Engineer: What surface does this nanobody cover? The target is the LtfC/p132/Gp6 beta-sandwich domain-containing protein from Comamonadaceae.

Target sequence: MLTPAKRNLIIYKGAKFDPGWTWKAGGVPVDLTGATARMQVRAEVDSPDVLLELTTENGGIVLGGATGTVDFWVGATETTGITWEGGVWALEIQYSADPDDVDRLMEGGISVSAEVPR

Starting nanobody: QVQLVETGGGLVQPGGSLRLSCTASGYDEKYPVDNWVRQAPGKGLEWLSGINIRSGKTYYVDSVKGRFTISRDNAKNTLYLQMNSLQPDDTAVYFCARGLNAGDIGGFAYWGQGTQVTVSS

The predicted pose of the binder on its target:
């Protein structure tokens, strides 16, 4: 009986965005070998527009296999170009080639903090 | 197209150390994770460690934590594995590999030819 972990995130424009977590079940890292992952940001839960998408396939998410880690990556050049101010996000893991073998692991709010004036 | 070449293998006594190198020719930004994998005689492939080329974050299987250290010199496009406190059961062919994730051996896109490490008296 898995419910998503709740986490609020902040992107600082002009800096890299690389939060990471270790996913554990019963104190043991979950083996994510062979899995794929997708994280989307939207203005609201039902919004049709995706403001940011991180995947294992586009380089925005790196999984640690047997270590159970999930690491996001957005480089500083990309964060500088963000035009939106906030929204909600969710992280899904697909454990195998079966498209129904998916859990939502994490979700929460996300905001974008503007660069400090130079 | 990326080609990976391992060097630094050899014969070492128990308790000894070796540093493996893996030099890449070319770059494919799609694949951000370098990995070390080994295959002991008569055994399957065993993933040991990975490093994210962009973030520098490292990953280790528990059995080598504290003895092995992965690192990378991005200016030289070279991956390293420092191996300390080597024991006979560390004897294997060691491969570097590059892929989307750490530890996903079946999904690695590029592999080196391997370098032999032998730990023996």
């Amino acid at each position: 009986m898995l419910t998503p972990a709740k986490r609020n995130l902040i992107i600082y424009k002009g800096a890299k965005f690389d939060p990471g977590w270790t996913w554990k079940a019963g104190g043991v890292p979950v083996d994510l070998t062979g899995a794929t992952a997708r994280m989307q940001v939207r203005a609201e839960v039902d919004s049709p527009d995706v403001l940011l998408e991180l995947t294992t396939e586009n380089g925005g998410i790196v999984l640690g296999g047997a270590t159970g880690t999930v690491d996001f990556w957005v480089g500083a050049t990309e964060t500088t170009g963000i035009t939106w101010e906030g929204g909600v996000w969710a992280l899904e893991i697909q454990y195998s080639a079966d498209p129904d073998d998916v859990d939502r692991l994490m979700e929460g709010g996300i905001s974008v903090s503007a660069e400090v004036p130079r | 197209q990326v080609q990976l070449v391992e060097t630094g293998g050899g014969l070492v006594q128990p308790g000894g150390s070796l540093r493996l190198s893996c030099t890449a020719s070319g770059y494919d930004e799609k694949y951000p994770v370098d990995n070390w994998v080994r295959q002991a005689p008569g055994k399957g492939l065993e993933w040991l460690s990975g490093i994210n080329i962009r973030s520098g974050k490292t990953y280790y299987v528990d059995s080598v934590k504290g003895r092995f250290t992965i690192s990378r010199d991005n200016a030289k496009n070279t991956l390293y594995l420092q191996m300390n406190s080597l024991q006979p059961d560390d004897t294997a062919v060691y491969f570097c590999a590059r892929g989307l994730n750490a530890g996903d051996i079946g999904g690695f896109a590029y592999w080196g030819q391997g370098t032999q490490v032998t730990v023996s008296s």

Analyst: It covers short strands and neighboring loops rich in glycine and threonine. All structures and outcomes here are computed, and none is measured. Numbering is sequential along each chain, with no antibody scheme. Each trial is made from, and compared with, the best design so far, called the template.

Engineer: What does A to S at position 102, in CDR3, do?

Analyst: Computed binding goes down. Both residues lie against target G64 and form backbone hydrogen bonds with target L63 and G65, so the contacts don't explain the drop.

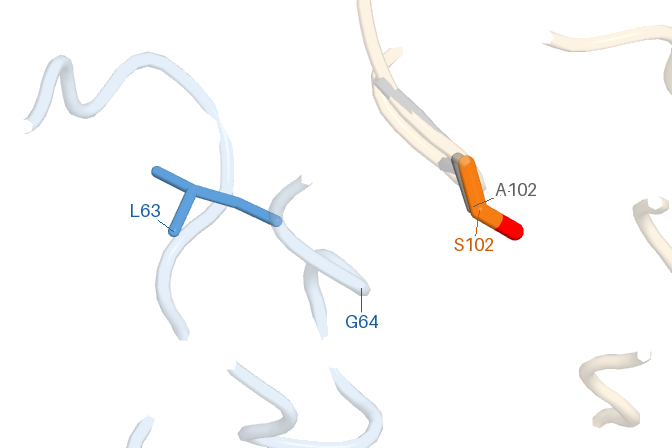
A to S at position 102 beside target L63 and G64, with the old side chain gray, the new one orange and target residues blue. Only one of the repeated predictions is pictured each time, with dashes for its possible hydrogen bonds; only those that persist from model to model count as bonds in the text.

Engineer: How about K to Q at position 57 and Y to F at 59 in CDR2, with G to T at 103 in CDR3?

Analyst: These are expected to reduce affinity. Target D71 loses its salt bridge from binder K57 and its hydrogen bond from binder Y59. The phenylalanine adds contact with target T67 and T69, and the new threonine hydrogen-bonds to target T33, but that may not repay taking polar partners from a carboxylate.

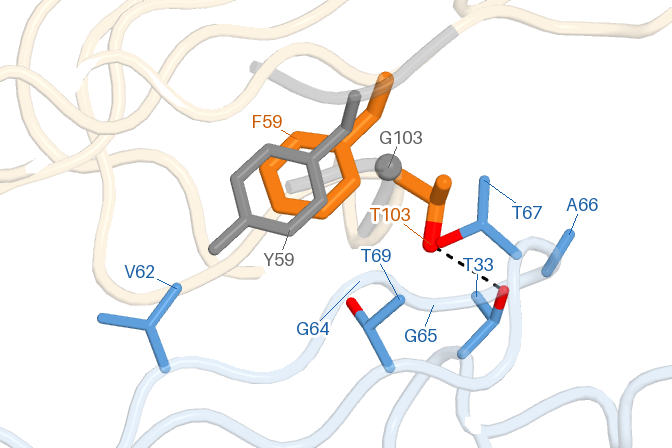
Y to F at position 59 and G to T at 103, with target T33, G64, G65, T67 and T69.

Engineer: And V to L at position 33, R to H at 54 and N to D at 101, one in each CDR?

Analyst: Computed binding falls sharply. In the template, V33 touches target V62, while R54 and N101 hydrogen-bond to the target backbone at G59 and L63, respectively. The variant has no reliable placement, and no single change can be blamed.

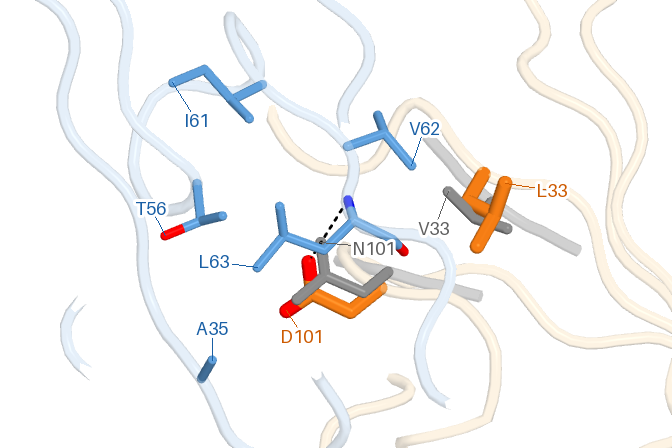
N to D at position 101 and V to L at 33, near target I61, V62 and L63.

Engineer: What about R to F at position 54 alone?

Analyst: Computed binding holds about level, and the template stays. Phenylalanine keeps the contact with target W73 but cannot hydrogen-bond to target G59, and binder K57 loses its salt bridge. Pairing two aromatic rings may offset those losses.

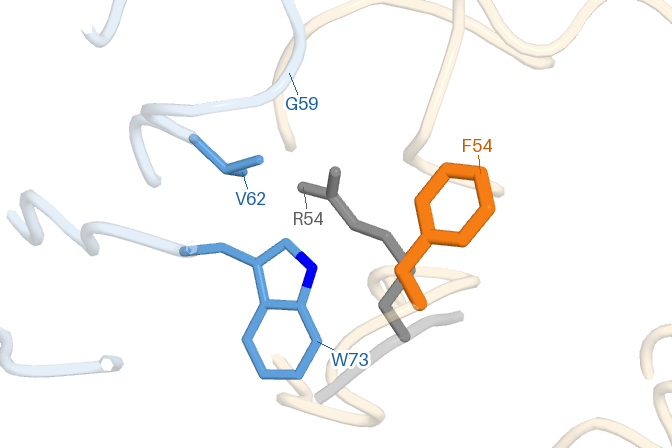
R to F at position 54, with target G59, V62 and W73.

Engineer: Take K to R at position 57 with N to W at 101.

Analyst: That pair is expected to reduce affinity greatly. Arginine keeps the charge that pairs with target D71, while tryptophan replaces a small amide at target L63 with a bulky ring. Crowding is plausible, but the binder's position is too uncertain to tell.

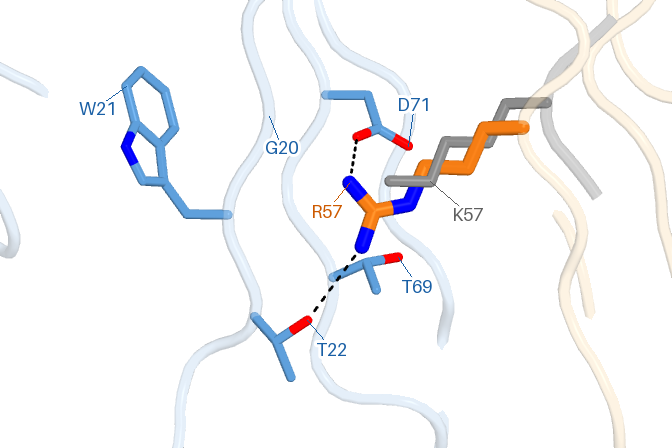
K to R at position 57, near target W21, T69 and D71.

Engineer: What follows from N to M at position 52, in CDR2, and N to A at 101?

Analyst: Computed binding goes far down, leaving no dependable arrangement. Binder N52 only grazes target V62 in the template. Alanine lacks the amide that N101 offers target L63, a possible cause, though the methionine may contribute.

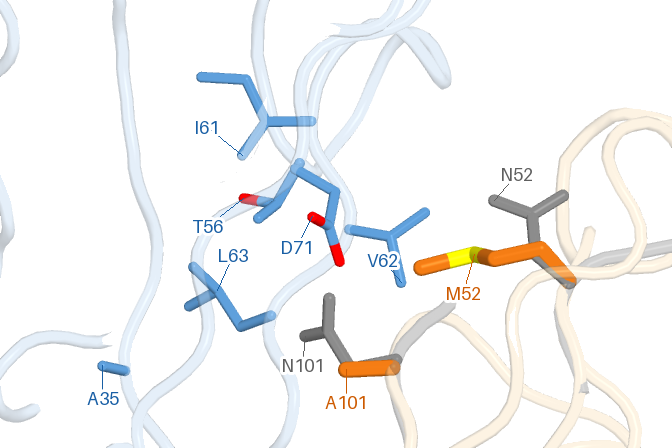
N to A at position 101 and N to M at 52, laid onto the template's pose near target V62 and L63.

Engineer: And D to Y at position 104, in CDR3?

Analyst: This change alone is expected to reduce affinity severely, and the complex becomes uncertain. The aspartate merely brushes target T33 and G34, which doesn't explain so large an effect. Perhaps the loop's shape depends on it.

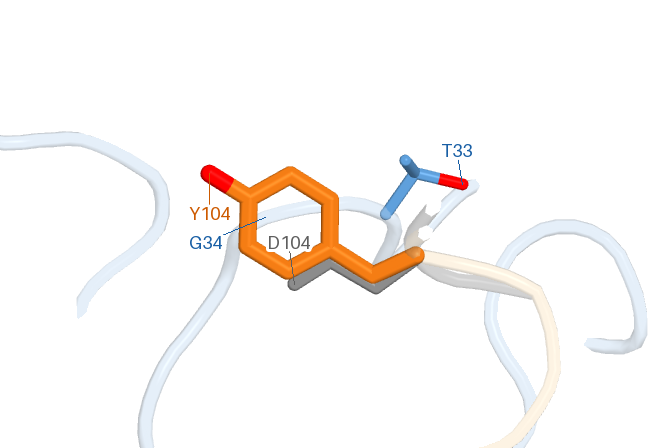
D to Y at position 104, beside target T33 and G34.

Engineer: How do V to F at position 33 and A to Q at 102 fare?

Analyst: Computed binding drops steeply, with no trustworthy pose. The template's valine meets target V62, and its alanine lies along target L63 through G65. Larger side chains may keep the two backbones apart.

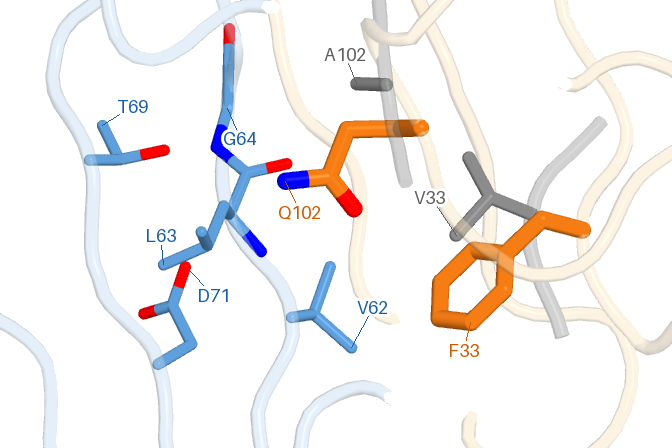
A to Q at position 102 and V to F at 33, with target V62, L63 and G64.

Engineer: What about R to F at position 54 with L to R at 100, in CDR3?

Analyst: Computed binding goes up, and both changes enter the template. Leucine skims target T56 and V62, whereas arginine rests against target E57, where opposite charges may help. Binder F54 meets target W73, and binder Y59 and D104 gain contact with target V62 and T33, respectively. Since F54 alone is about neutral, the arginine seems to make the difference.

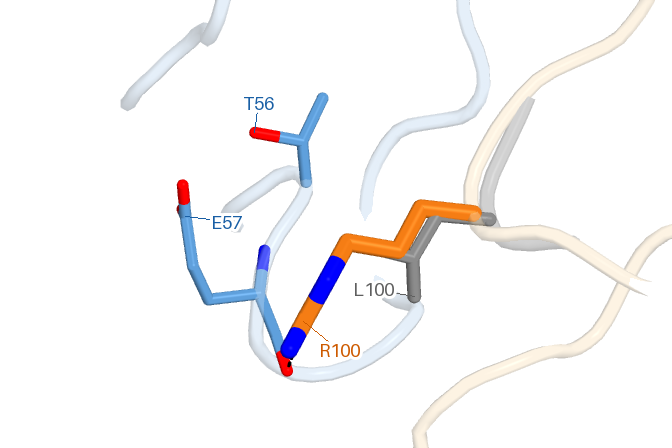
L to R at position 100, beside target T56 and E57.

Engineer: Consider K to N at position 30 in CDR1, with I to R at 53 and Y to W at 59 in CDR2.

Analyst: The set is expected to enhance affinity, and all three carry forward. Tryptophan keeps the tyrosine's contacts with target V62 and G64, adds T67, and hydrogen-bonds to T69 instead of D71. Position 30 still only grazes target E57, and position 53 has no lasting contact either way. The broader ring is a likely contributor, though it isn't isolated.

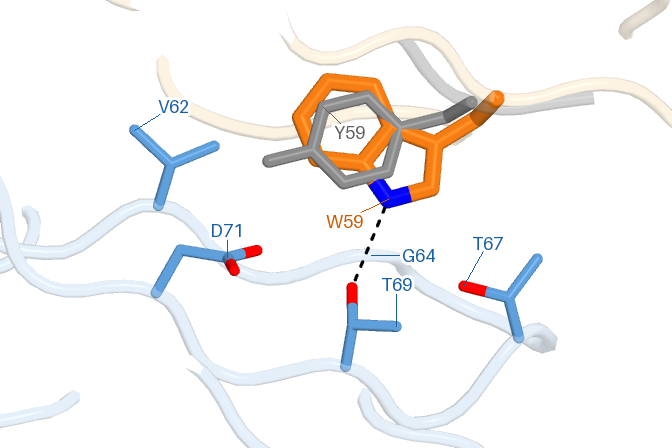
Y to W at position 59, with target V62, G64, T67, T69 and D71.

Engineer: And N to T at position 30 with R to T at 100?

Analyst: Down goes computed binding. Position 100 trades target E57 for T56, position 30 loses its faint contact, and binder D104 loses a hydrogen bond to the backbone of target G34. Removing the positive charge near the glutamate may matter.

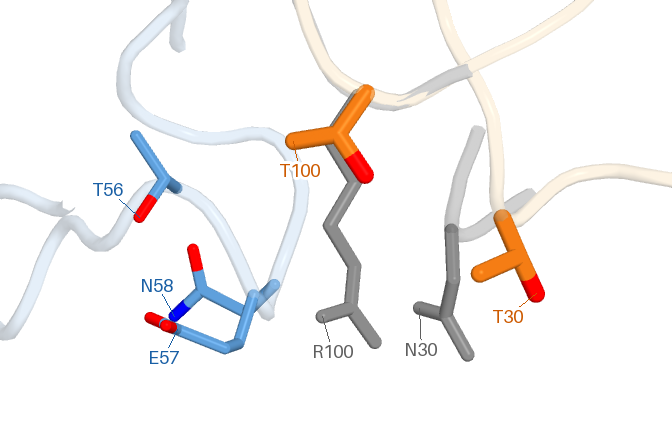
R to T at position 100 and N to T at 30, near target T56, E57 and N58.

Engineer: What does P to M at position 32, in CDR1, do?

Analyst: It is expected to enhance affinity and joins the template. Proline hardly reaches target V62, while methionine lies against target G59, V62 and W73. Its long, flexible, nonpolar side chain probably fills space over that patch. Binder N30 also settles against target N58.

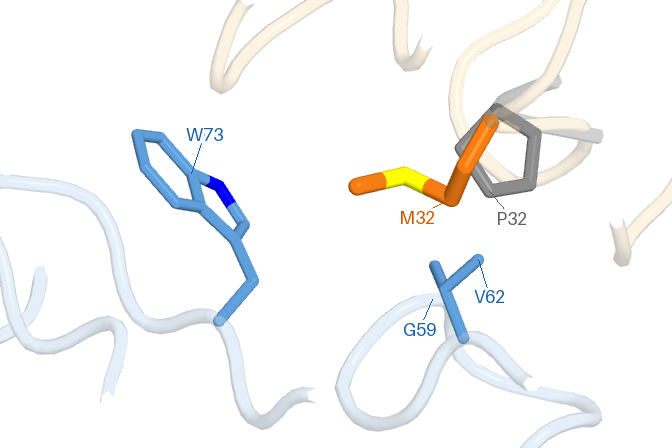
P to M at position 32, with target G59, V62 and W73.

Engineer: How about N to H at position 30 and S to I at 55, in CDR2?

Analyst: Computed binding goes down a long way. Yet histidine stays against target N58 and adds a hydrogen bond to its backbone, and isoleucine keeps the serine's contact with target W73 while reaching D18. Binder D104 loses target T33, but the contacts don't readily explain the size of the fall.

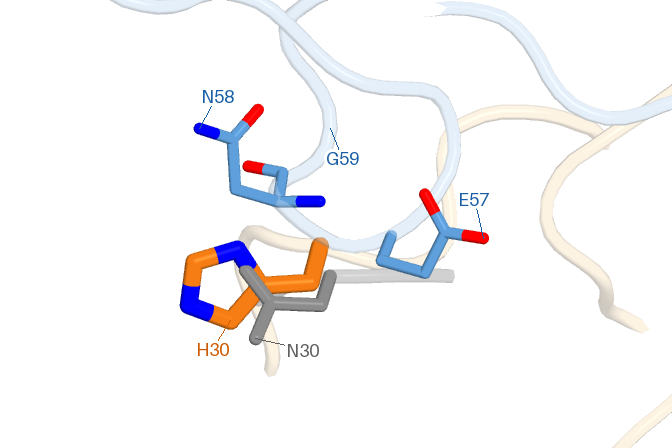
N to H at position 30, near target E57, N58 and G59.

Engineer: And a trial of N to R at position 30 with D to S at 104?

Analyst: A large reduction in affinity is expected. Arginine gives up the asparagine's contact with target N58. Serine replaces the aspartate's contact at target T33 with a hydrogen bond to the backbone of target G34. Either change could be responsible.

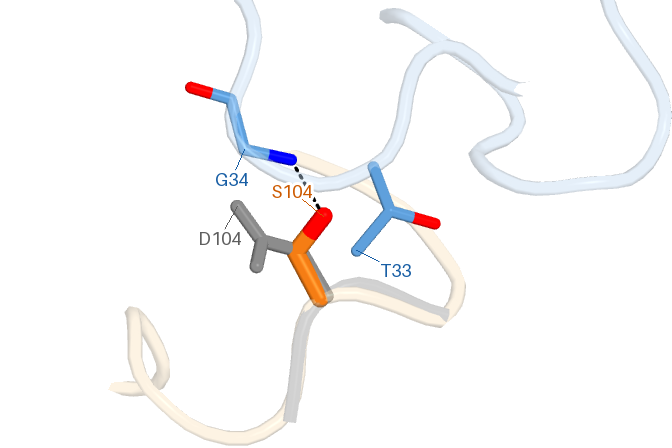
D to S at position 104, beside target T33 and G34.

Engineer: What about V to L at position 33 with N to F at 101?

Analyst: Computed binding plunges, and the binder cannot be placed with confidence. The template's V33 now only brushes target V62, but N101 still hydrogen-bonds to target L63. A phenyl ring cannot do that, and the larger leucine may also fit poorly.

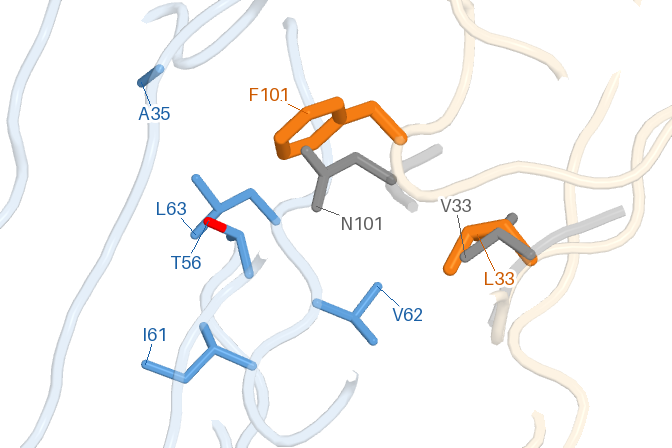
N to F at position 101 and V to L at 33, near target I61, V62 and L63.

Engineer: And M to P at position 32, W to Y at 59 and R to I at 100?

Analyst: Together they are expected to reduce affinity greatly. Proline gives up the methionine's patch, tyrosine leaves target T67 and bonds to D71 instead of T69, and isoleucine meets target T56 instead of E57. Binder N30 loses target N58. New contacts from binder framework W47 to target T67 and binder N101 to target A35 apparently don't compensate.

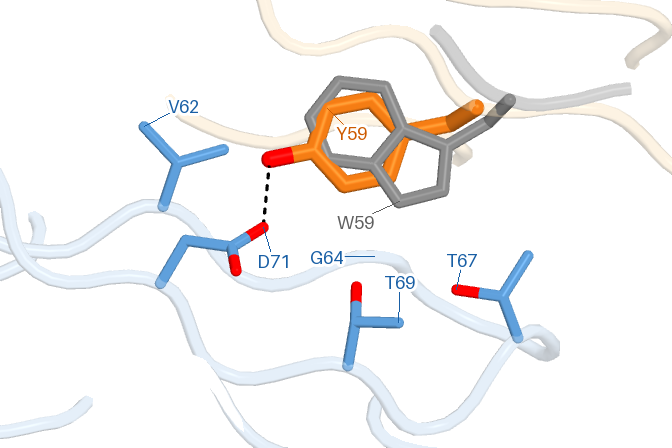
W to Y at position 59, with target V62, G64, T67, T69 and D71.

Engineer: Which design comes out best?

Analyst: The template carrying N30, M32, R53, F54, W59 and R100, whose computed binding is far above the start.

Final sequence: QVQLVETGGGLVQPGGSLRLSCTASGYDENYMVDNWVRQAPGKGLEWLSGINRFSGKTWYVDSVKGRFTISRDNAKNTLYLQMNSLQPDDTAVYFCARGRNAGDIGGFAYWGQGTQVTVSS

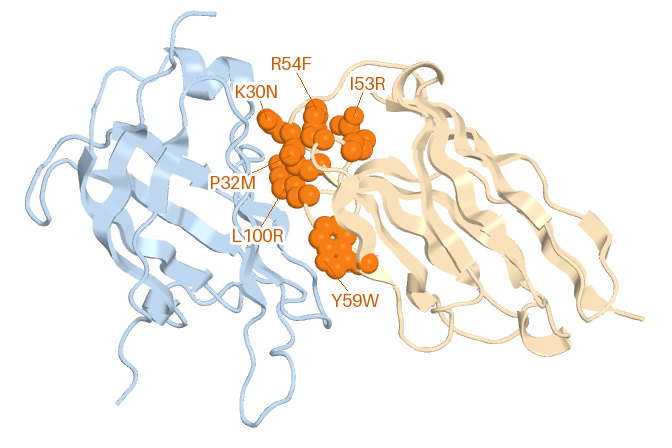
The final complex, with the target pale blue, the binder pale orange and side chains that differ from the start as orange spheres.

Engineer: So what does this target want from a binder?

Analyst: The predictions favor a close fit along the target backbone from L63 to G65, supplied by the binder's N101 amide and small A102. Beside that, they favor nonpolar cover: methionine at 32 over target V62 and W73, and tryptophan at 59 over target G64 and T67. Position 54 accepts arginine or phenylalanine against target W73. Positive side chains at 57 and 100 face target D71 and E57, while the binder's short, polar N30, S55 and D104 meet target N58, W73 and T33.

They disfavor serine at 102 and tyrosine at 104. Every trial replacing binder N101 or enlarging V33 also lowers computed binding sharply, though always alongside other changes. Extra contacts alone are no assurance of higher predicted affinity.